The target is the antitoxin SocA-like Panacea domain-containing protein from Micrococcaceae, and the binder is a 69-residue minibinder.

Target sequence: MATSQAQNLAAYIVEQFDNIETLKLQKLLYYCNAWSLALRDRAIFQDPIQAWRHGPVVKSIYGYHRQAPTVSEWPFGSASELKPEERELADAVIDLYGARSGWALRNLTHEEAPWRDAWDRCAEGEILNEPIEHDAMKVYYRSLIS

Starting binder sequence: MKERSFEELEEFARTHSPREAYEEAKRRFAEAERRGEFDSPEGRKILARYHHLAAKYLLRYLEERRRRR

Predicted structure:
Amino acid sequence: MATSQAQNLAAYIVEQFDNIETLKLQKLLYYCNAWSLALRDRAIFQDPIQAWRHGPVVKSIYGYHRQAPTVSEWPFGSASELKPEERELADAVIDLYGARSGWALRNLTHEEAPWRDAWDRCAEGEILNEPIEHDAMKVYYRSLIS
Amino acid sequence: MKERSFEELEEFARTHSPREAYEEAKRRFAEAERRGEFDSPEGRKILARYHHLAAKYLLRYLEERRRRR
């Protein structure tokens, strides 16, 4: 199946905001995948997530908004293609984080090990765009519920 | 005393429903944000801890709801 659940999730998220900062869209995508891994041991999407200066980024999604600071529609995916359990996670993530600005969410990711550890490796000037591994996300966010 | 404030929230969570604990965590977070408590590097750690507690309570609430959806 070539359908990208990252694109479908982006479409769903954008639908919930009349106009959303693209920085915020990226952070909500990240948190959806992170909590899915922590709660269900399954990613919603397989697209790589990378540690960028301003937090985690789904690079495959970035290519569709790179010069837009906000978006109000996402025709590159279909919200109806989210499974019920994926939509439930997205709803929870939006409820928990969605009132924050993209910058506030960016700052939050900077205090969390998955981004911070990957970024610290990049900051040594060795590897750009270090991937944030699924295991790092799962372990960290699962630890928050104990 | 920030540690005591988080302990008080945890005690609230033990005596209230997960949904109520979640909303209380969000209320305290919003108040701290209005006071500018998250504007420093140290404040950002506090921000993270509030979100982590809120997430914990939300996940408990979702577990309770799961049989309904």
């Amino acid at each position: 199946m070539a359908t990208s659940q990252a694109q479908n999730l982006a479409a769903y998220i954008v639908e919930q905001f009349d106009n959303i900062e693209t920085l915020k869209l990226q952070k909500l995508l990240y948190y959806c995948n992170a909590w899915s891994l922590a709660l269900r041991d399954r990613a919603i999407f397989q697209d790589p997530i990378q540690a960028w200066r301003h937090g985690p980024v789904v690079k495959s999604i970035y290519g569709y908004h790179r010069q837009a600071p906000t978006v109000s529609e996402w025709p590159f995916g279909s919200a109806s293609e989210l499974k019920p359990e994926e939509r439930e996670l997205a709803d929870a993530v939006i409820d928990l984080y969605g009132a924050r600005s993209g910058w506030a969410l960016r700052n939050l990711t900077h205090e969390e090990a998955p981004w911070r550890d990957a970024w610290d490796r990049c900051a040594e000037g060795e590897i750009l765009n270090e991937p944030i591994e699924h295991d790092a996300m799962k372990v960290y966010y699962r630890s928050l519920i104990s | 005393m920030k540690e005591r404030s988080f302990e008080e929230l945890e005690e609230f969570a033990r005596t209230h429903s997960p949904r109520e604990a979640y909303e209380e965590a969000k209320r305290r977070f919003a108040e701290a944000e209005r006071r500018g408590e998250f504007d420093s590097p140290e404040g950002r750690k506090i921000l993270a801890r509030y979100h982590h507690l809120a997430a914990k309570y939300l996940l408990r609430y979702l577990e309770e709801r799961r049989r309904r959806r």

Nothing here was measured in a laboratory: the structures, contacts and effects on binding all come from a structure prediction model.

## Variant 1: K45→I and A48→E

Both replacements sat on the binder's helix 3, and the first baseline was the starting design. Together they were predicted to weaken binding greatly, so the baseline stayed as it was. In the baseline, the binder's K45 formed a salt bridge with the target's E111, and A48 packed against that same residue. The model could not place the variant reliably, so its new contacts cannot be read. A likely reason is charge: isoleucine cannot pair with acidic E111, and a glutamate at 48 would bring a second negative charge towards it. The two effects cannot be separated here.

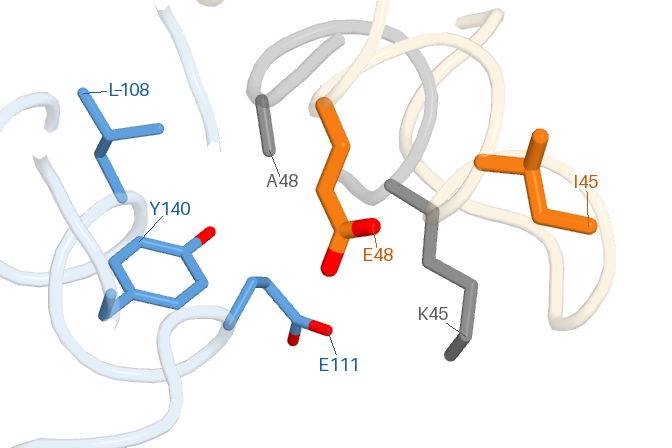
Close-up of K45→I and A48→E near target residues L108, E111 and Y140, with the old side chains in gray, the new ones in orange and the target in blue. Each close-up shows one of several predicted models, with close polar atoms joined by dashes; the text counts only contacts that most of the models share.

## Variant 2: K2→S and R44→H

K2 lay on helix 1 and R44 on helix 3. The pair came out ahead in the prediction, and both replacements were carried into the new baseline. Position 2 had no steady contact with the target before or after. At position 44, arginine had packed on the target's N107 and E111; histidine kept both contacts and added an H-bond to N107. That extra polar contact may explain the gain, but this variant alone cannot divide the credit between the two positions.

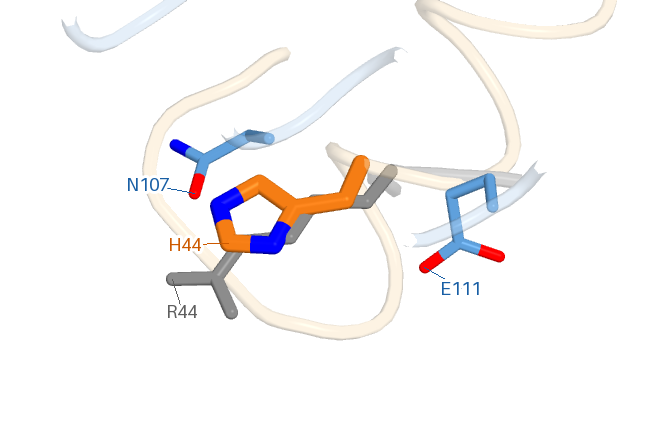
Close-up of R44→H beside target residues N107 and E111.

## Variant 3: H44→R

This replacement put arginine back at position 44 while keeping S2. Predicted affinity fell, and the baseline kept H44. The H-bond to the target's N107 disappeared, as did the packing on E111, leaving only packing on N107. Because S2 was present on both sides of the comparison, this variant isolates position 44 and supports histidine as a real contributor to the previous gain. Arginine's positive charge might have been expected to suit E111, but no salt bridge was seen between them. Histidine's polar contact with N107 seems to have counted for more.

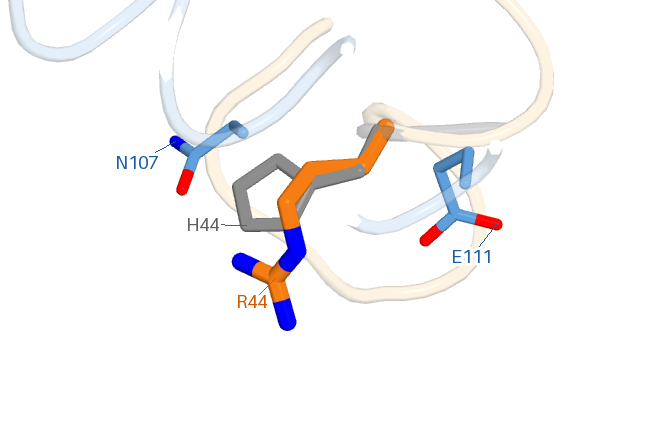
Close-up of H44→R beside target residues N107 and E111.

## Variant 4: A55→G

Position 55 was on helix 3, and this replacement removed its only side-chain carbon. The variant was predicted to improve binding, and G55 joined the baseline. Alanine had packed on the target's W35; glycine made only slight contact with W35 and L96. Elsewhere, the binder's L58 now packed on W35, R60 formed an H-bond to the backbone of I145, and K56 shifted its packing from I145 to L144. One plausible reading is that a smaller residue relieved crowding beside the large W35 and let neighbouring side chains make more of the surface.

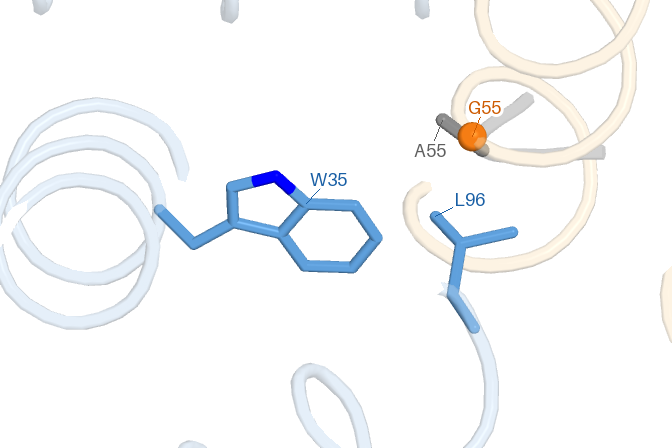
Close-up of A55→G near target residues W35 and L96.

## Variant 5: E33→F and L58→Y

E33 was on helix 2 and L58 on helix 3. The double variant was expected to be a much weaker binder, and the baseline did not change. Before the replacements, E33 held a salt bridge with the target's R100, while L58 packed on W35 and A92. No trustworthy arrangement emerged afterwards. Phenylalanine has no charge to offer R100, which may account for part of the loss, but tyrosine's added bulk and hydroxyl at 58 could also have contributed. This pairing cannot say which mattered more.

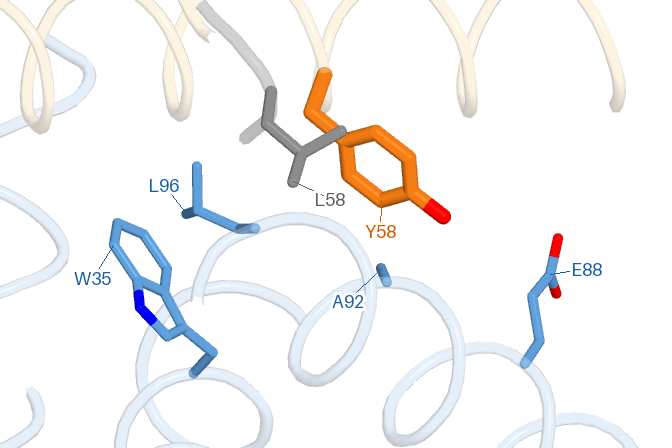
Close-up of L58→Y near target residues W35, E88, A92 and L96.

## Variant 6: H52→I and R65→H

Both positions belonged to helix 3. Predicted affinity dropped steeply, and neither replacement was kept. In the baseline, H52 packed on the target's L144, and R65 formed a salt bridge with E88. The variant's position on the target was too uncertain to interpret. Isoleucine could in principle still pack on a leucine, so lost hydrophobic contact is not an obvious explanation. Replacing R65 with histidine, which is shorter and usually carries less positive charge, may have weakened the pairing with E88. Even so, the blame cannot be assigned to either position.

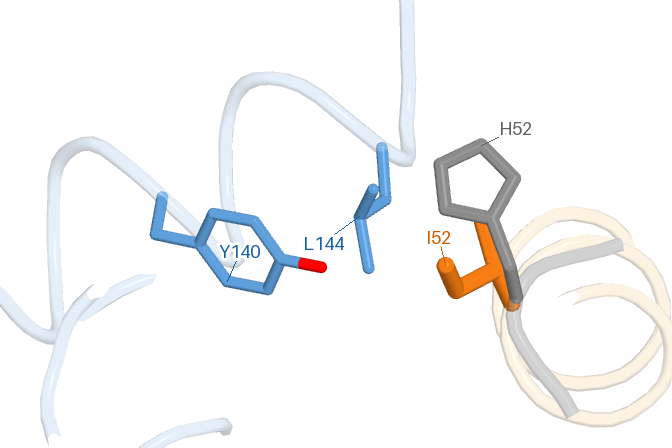
Close-up of H52→I near target residues Y140 and L144.

## Variant 7: K45→H and K56→E

Again both replacements fell on helix 3. The variant came out far behind in the prediction, so the baseline held. This time the contacts could be read, and they were mixed. K45 had only grazed the target's E111, whereas H45 packed on it and formed an H-bond. Position 56 moved its packing from L144 to I145, and Y22 gained packing on D95. Against that, R60 lost its packing on I145 and R69 lost a salt bridge with E88. These changes do not clearly explain so large a drop. The variant did remove positive charge at two positions, which may matter beside an acidic target surface.

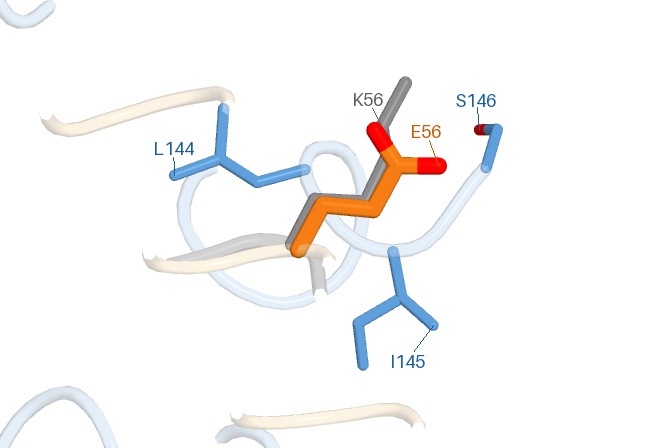
Close-up of K56→E near target residues L144, I145 and S146.

## Variant 8: Y22→S

Y22 was on helix 2, and this was the only replacement. It was predicted to impair binding severely, and tyrosine stayed in the baseline. Y22 had formed H-bonds to the target's D95 and to the backbone of L96, while also packing on L96. With serine, the model found no dependable way to seat the binder. Serine keeps a hydroxyl but loses the aromatic ring and much of the reach, so it probably could not supply both the polar and the packing contacts.

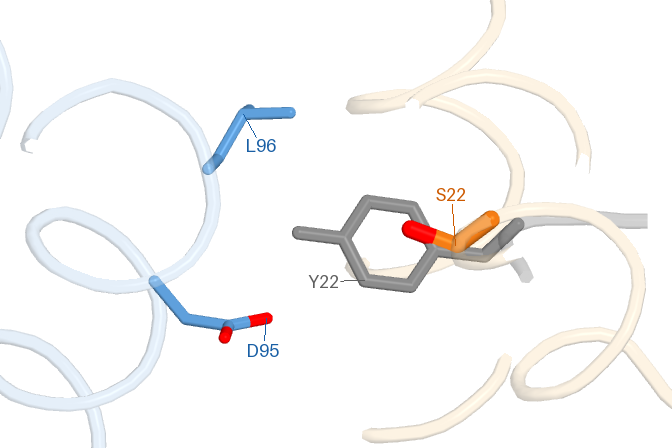
Close-up of Y22→S near target residues D95 and L96.

## Variant 9: L47→Q

Position 47 lay on helix 3. Predicted affinity fell with glutamine there, and the baseline retained leucine. L47 had packed on the target's A104; Q47 instead formed an H-bond to the backbone of A104. Away from the replacement, R60 lost its packing on I145. The new H-bond evidently did not make up for what was lost, perhaps because a polar side chain suits this nonpolar contact poorly.

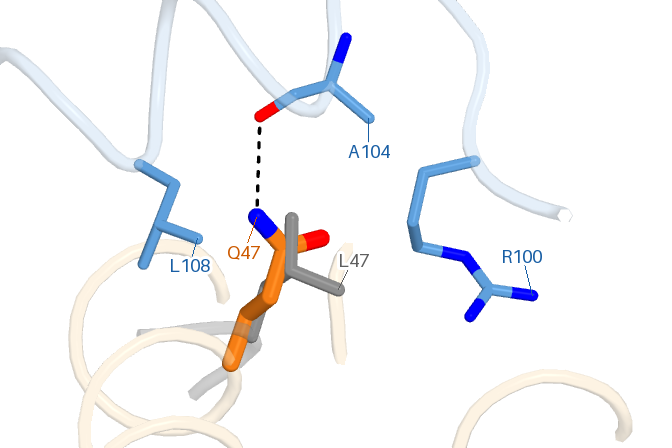
Close-up of L47→Q near target residues R100, A104 and L108.

## Variant 10: R60→Y

R60 was on helix 3, and tyrosine replaced its long, charged side chain. The variant was expected to be a far weaker binder, and the baseline was unchanged. R60 had packed on the target's I145 and formed an H-bond to its backbone; Y60 only grazed that residue. Losses spread further: K56 no longer packed on L144, and L58 and L62 no longer packed on W35. Y22 did gain packing on D95 and an H-bond to its backbone. Tyrosine's rigid ring may be a poor substitute for the arginine, with the wider loss of packing adding to the cost.

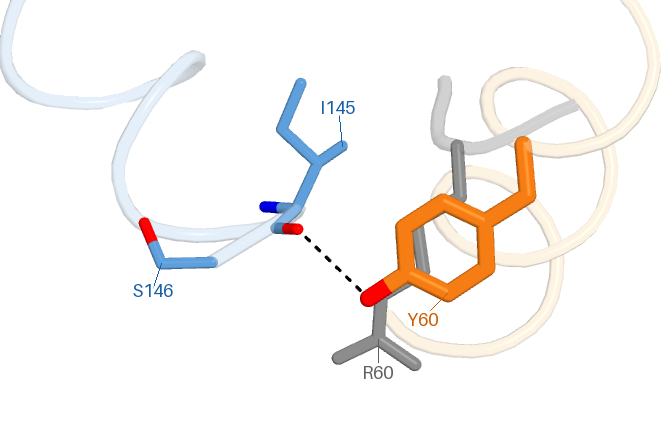
Close-up of R60→Y near target residues I145 and S146.

## Variant 11: L59→V

This helix 3 replacement exchanged one nonpolar side chain for a slightly smaller one. It was predicted to strengthen binding, and V59 entered the baseline. Leucine had packed on the target's W35 and I145; valine kept both and added L39. Y22 gained packing on D95 and an H-bond to its backbone, and L47 gained packing on L108. There were losses too: K56 from L144, L58 from W35, and R60's H-bond to the backbone of I145. Valine may simply fit this nonpolar patch better, though the mixed contacts leave that uncertain.

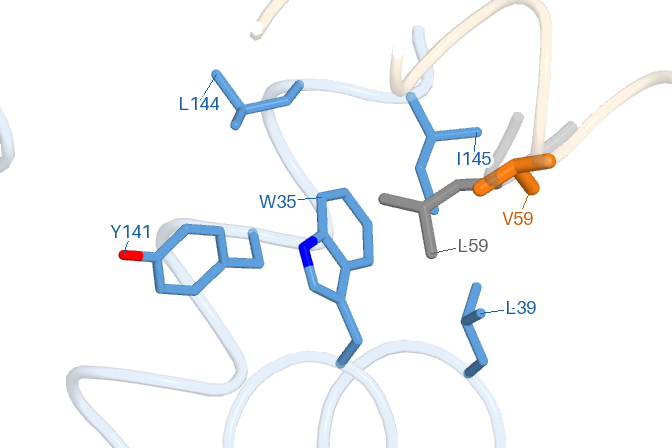
Close-up of L59→V near target residues W35, L39, Y141, L144 and I145.

## Variant 12: L47→M

Position 47 was revisited with another nonpolar side chain. Predicted affinity was essentially unchanged, and the baseline kept leucine. L47 packed on the target's A104 and L108; M47 held both and also packed on N107. The added contact brought no visible benefit. The result suggests that this spot accepts different nonpolar shapes of similar size.

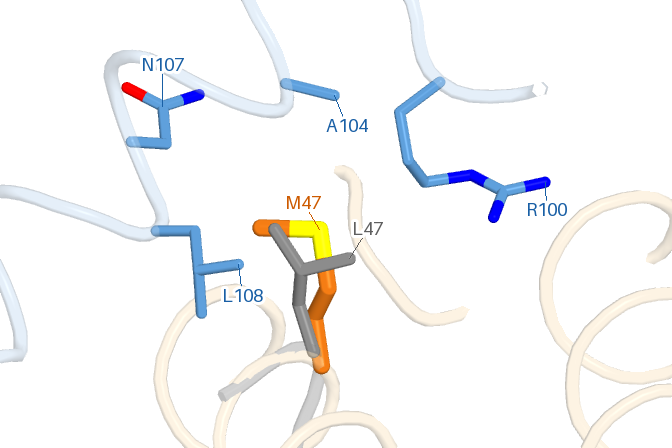
Close-up of L47→M near target residues R100, A104, N107 and L108.

## Variant 13: F29→A

F29 was on helix 2, and alanine removed its whole aromatic ring. The variant came out ahead in the prediction, and A29 was carried forward. Phenylalanine had packed on the target's R100, which alanine scarcely reached. In exchange, H51 formed an H-bond to R100, L47 packed on N107, and L58 packed on L96. A reasonable inference is that removing the bulky ring left R100 freer to interact with polar neighbours.

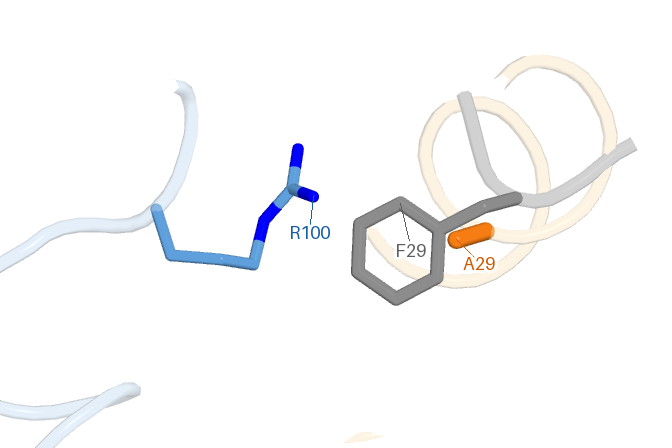
Close-up of F29→A near target residue R100.

## Variant 14: Y22→H and K45→F

These replacements were on helix 2 and helix 3 respectively. Together they were predicted to weaken binding greatly, and the baseline was kept. Y22 had packed on the target's D95 and L96, with H-bonds to D95 and to the backbones of both; K45 had formed a salt bridge with E111. The modelled complex was too unsure to show what replaced them. Phenylalanine cannot pair with E111's charge, and histidine may not reproduce tyrosine's combined contacts, but their shares of the loss remain unknown.

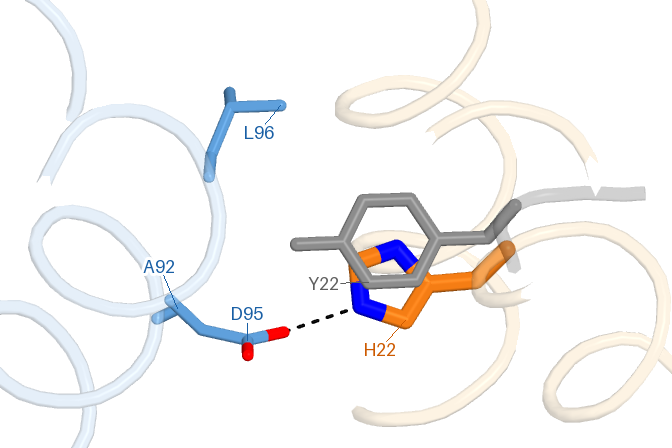
Close-up of Y22→H near target residues A92, D95 and L96.

## Variant 15: A48→K

Position 48 on helix 3 now received a long, positively charged side chain. The prediction showed no real change in binding, so the baseline kept alanine. A48 had packed on the target's E111; K48 did the same and also packed on L108. No salt bridge with E111 appeared, which may be why the extra length and charge brought no gain.

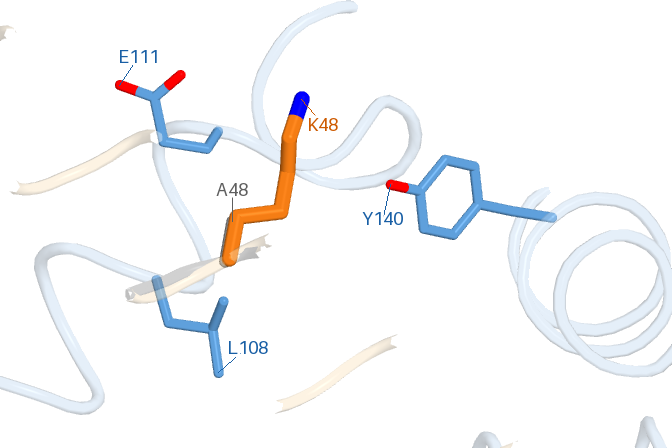
Close-up of A48→K near target residues L108, E111 and Y140.

## Variant 16: A54→M

This helix 3 replacement put a long, nonpolar side chain where there had been a small one. Predicted binding stayed level, and A54 remained. Alanine had only brushed the target's L96, whereas methionine packed on it. At the same time, L47 lost its packing on N107 and K56 lost its packing on I145. The local gain and the losses elsewhere may have roughly cancelled out.

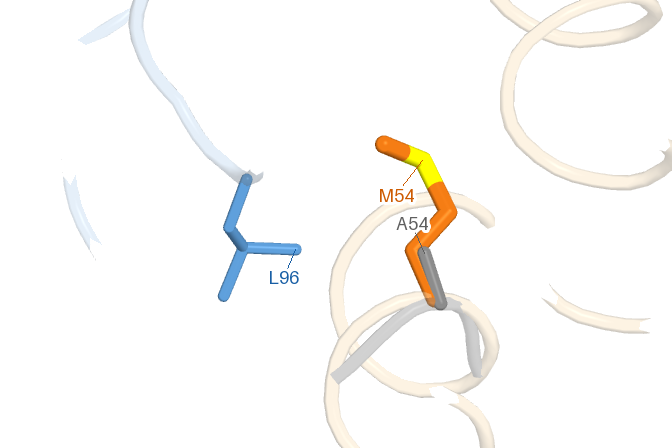
Close-up of A54→M near target residue L96.

## Variant 17: L47→K

Lysine was the third replacement tried at position 47. Predicted affinity fell sharply, and leucine stayed. L47 had packed on the target's A104, N107 and L108. The variant had no well-supported placement, so lysine's own contacts are unknown. A charged side chain probably fits poorly against A104 and L108, in keeping with the weaker prediction for glutamine and the unchanged one for methionine.

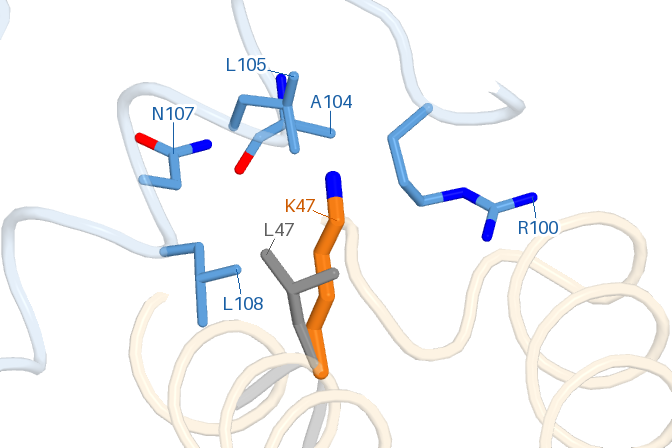
Close-up of L47→K, laid onto the earlier design's pose, near target residues R100, A104, L105, N107 and L108.

## Variant 18: E33→R

On helix 2, this replacement reversed the charge at position 33. The variant was expected to bind much more weakly, and E33 stayed in the baseline. E33 had packed on the target's R100 and formed a salt bridge with it. After the replacement, the model no longer settled on a credible interface. The likely reason is that two positively charged arginines would repel each other where opposite charges had attracted.

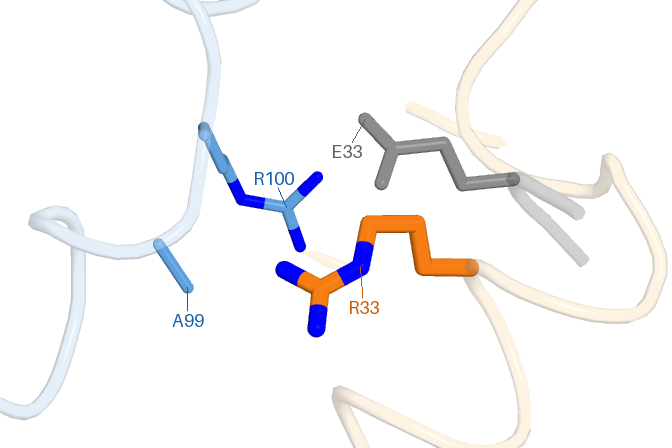
Close-up of E33→R near target residues A99 and R100.

## Variant 19: K56→R

This replacement on helix 3 kept the positive charge and changed the side chain's shape. It was predicted to leave binding about where it was, and the baseline kept lysine. K56 had packed on the target's I145; R56 instead formed an H-bond to the backbone of L144. Exchanging one modest contact for another may explain the level result.

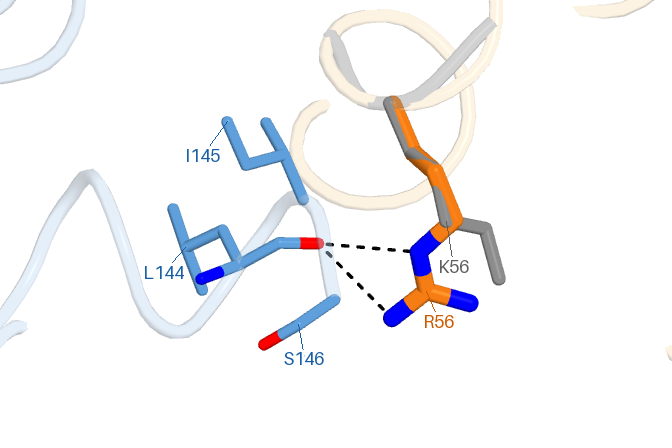
Close-up of K56→R near target residues L144, I145 and S146.

## The final design

The best design overall was the baseline set by F29→A. It carried five replacements relative to the start: K2→S, F29→A, R44→H, A55→G and L59→V. It was predicted to bind far more strongly than the starting design, with a confidently modelled interface.

Final binder sequence: MSERSFEELEEFARTHSPREAYEEAKRRAAEAERRGEFDSPEGHKILARYHHLAGKYLVRYLEERRRRR

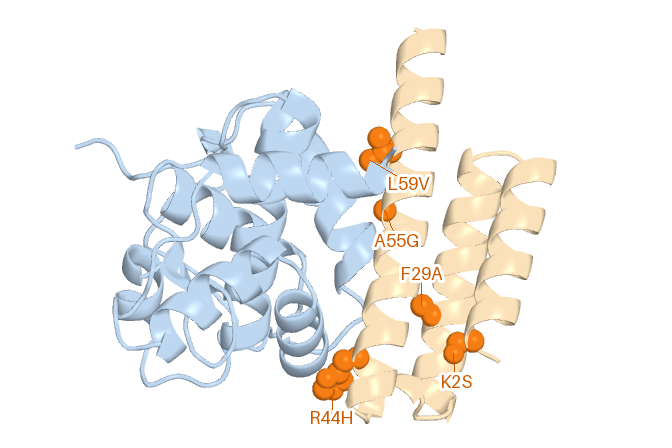
The whole final complex, with the target in pale blue, the binder in pale orange and the side chains that differ from the start shown as orange spheres.

## What this target wants from a binder

The predictions favor a binder that matches charge at the edges and keeps nonpolar side chains against the target's nonpolar patches. On helix 2, tyrosine at 22 appears central, serving D95 and L96 through both H-bonds and packing; serine alone was very costly. Position 33 favors an acidic residue opposite R100, and arginine there should be avoided. Position 29 favors a small side chain. K26 formed a salt bridge with D95 in the final model, but was never varied.

On helix 3, histidine at 44 is favored over arginine, with N107 as its partner. Position 47 wants a nonpolar side chain, leucine or methionine, against A104 and L108; glutamine was worse and lysine much worse. Glycine at 55 and valine at 59 are favored near W35, L39 and I145, while tyrosine at 60 is best avoided. Positions 48, 54 and 56 tolerated lysine, methionine and arginine respectively, with no gain.

Some lessons remain tentative. Keeping lysine at 45, opposite E111, looks prudent, but each of its replacements came with a second change. The same doubt covers glutamate at 48 or 56, tyrosine at 58, isoleucine at 52 and histidine at 65.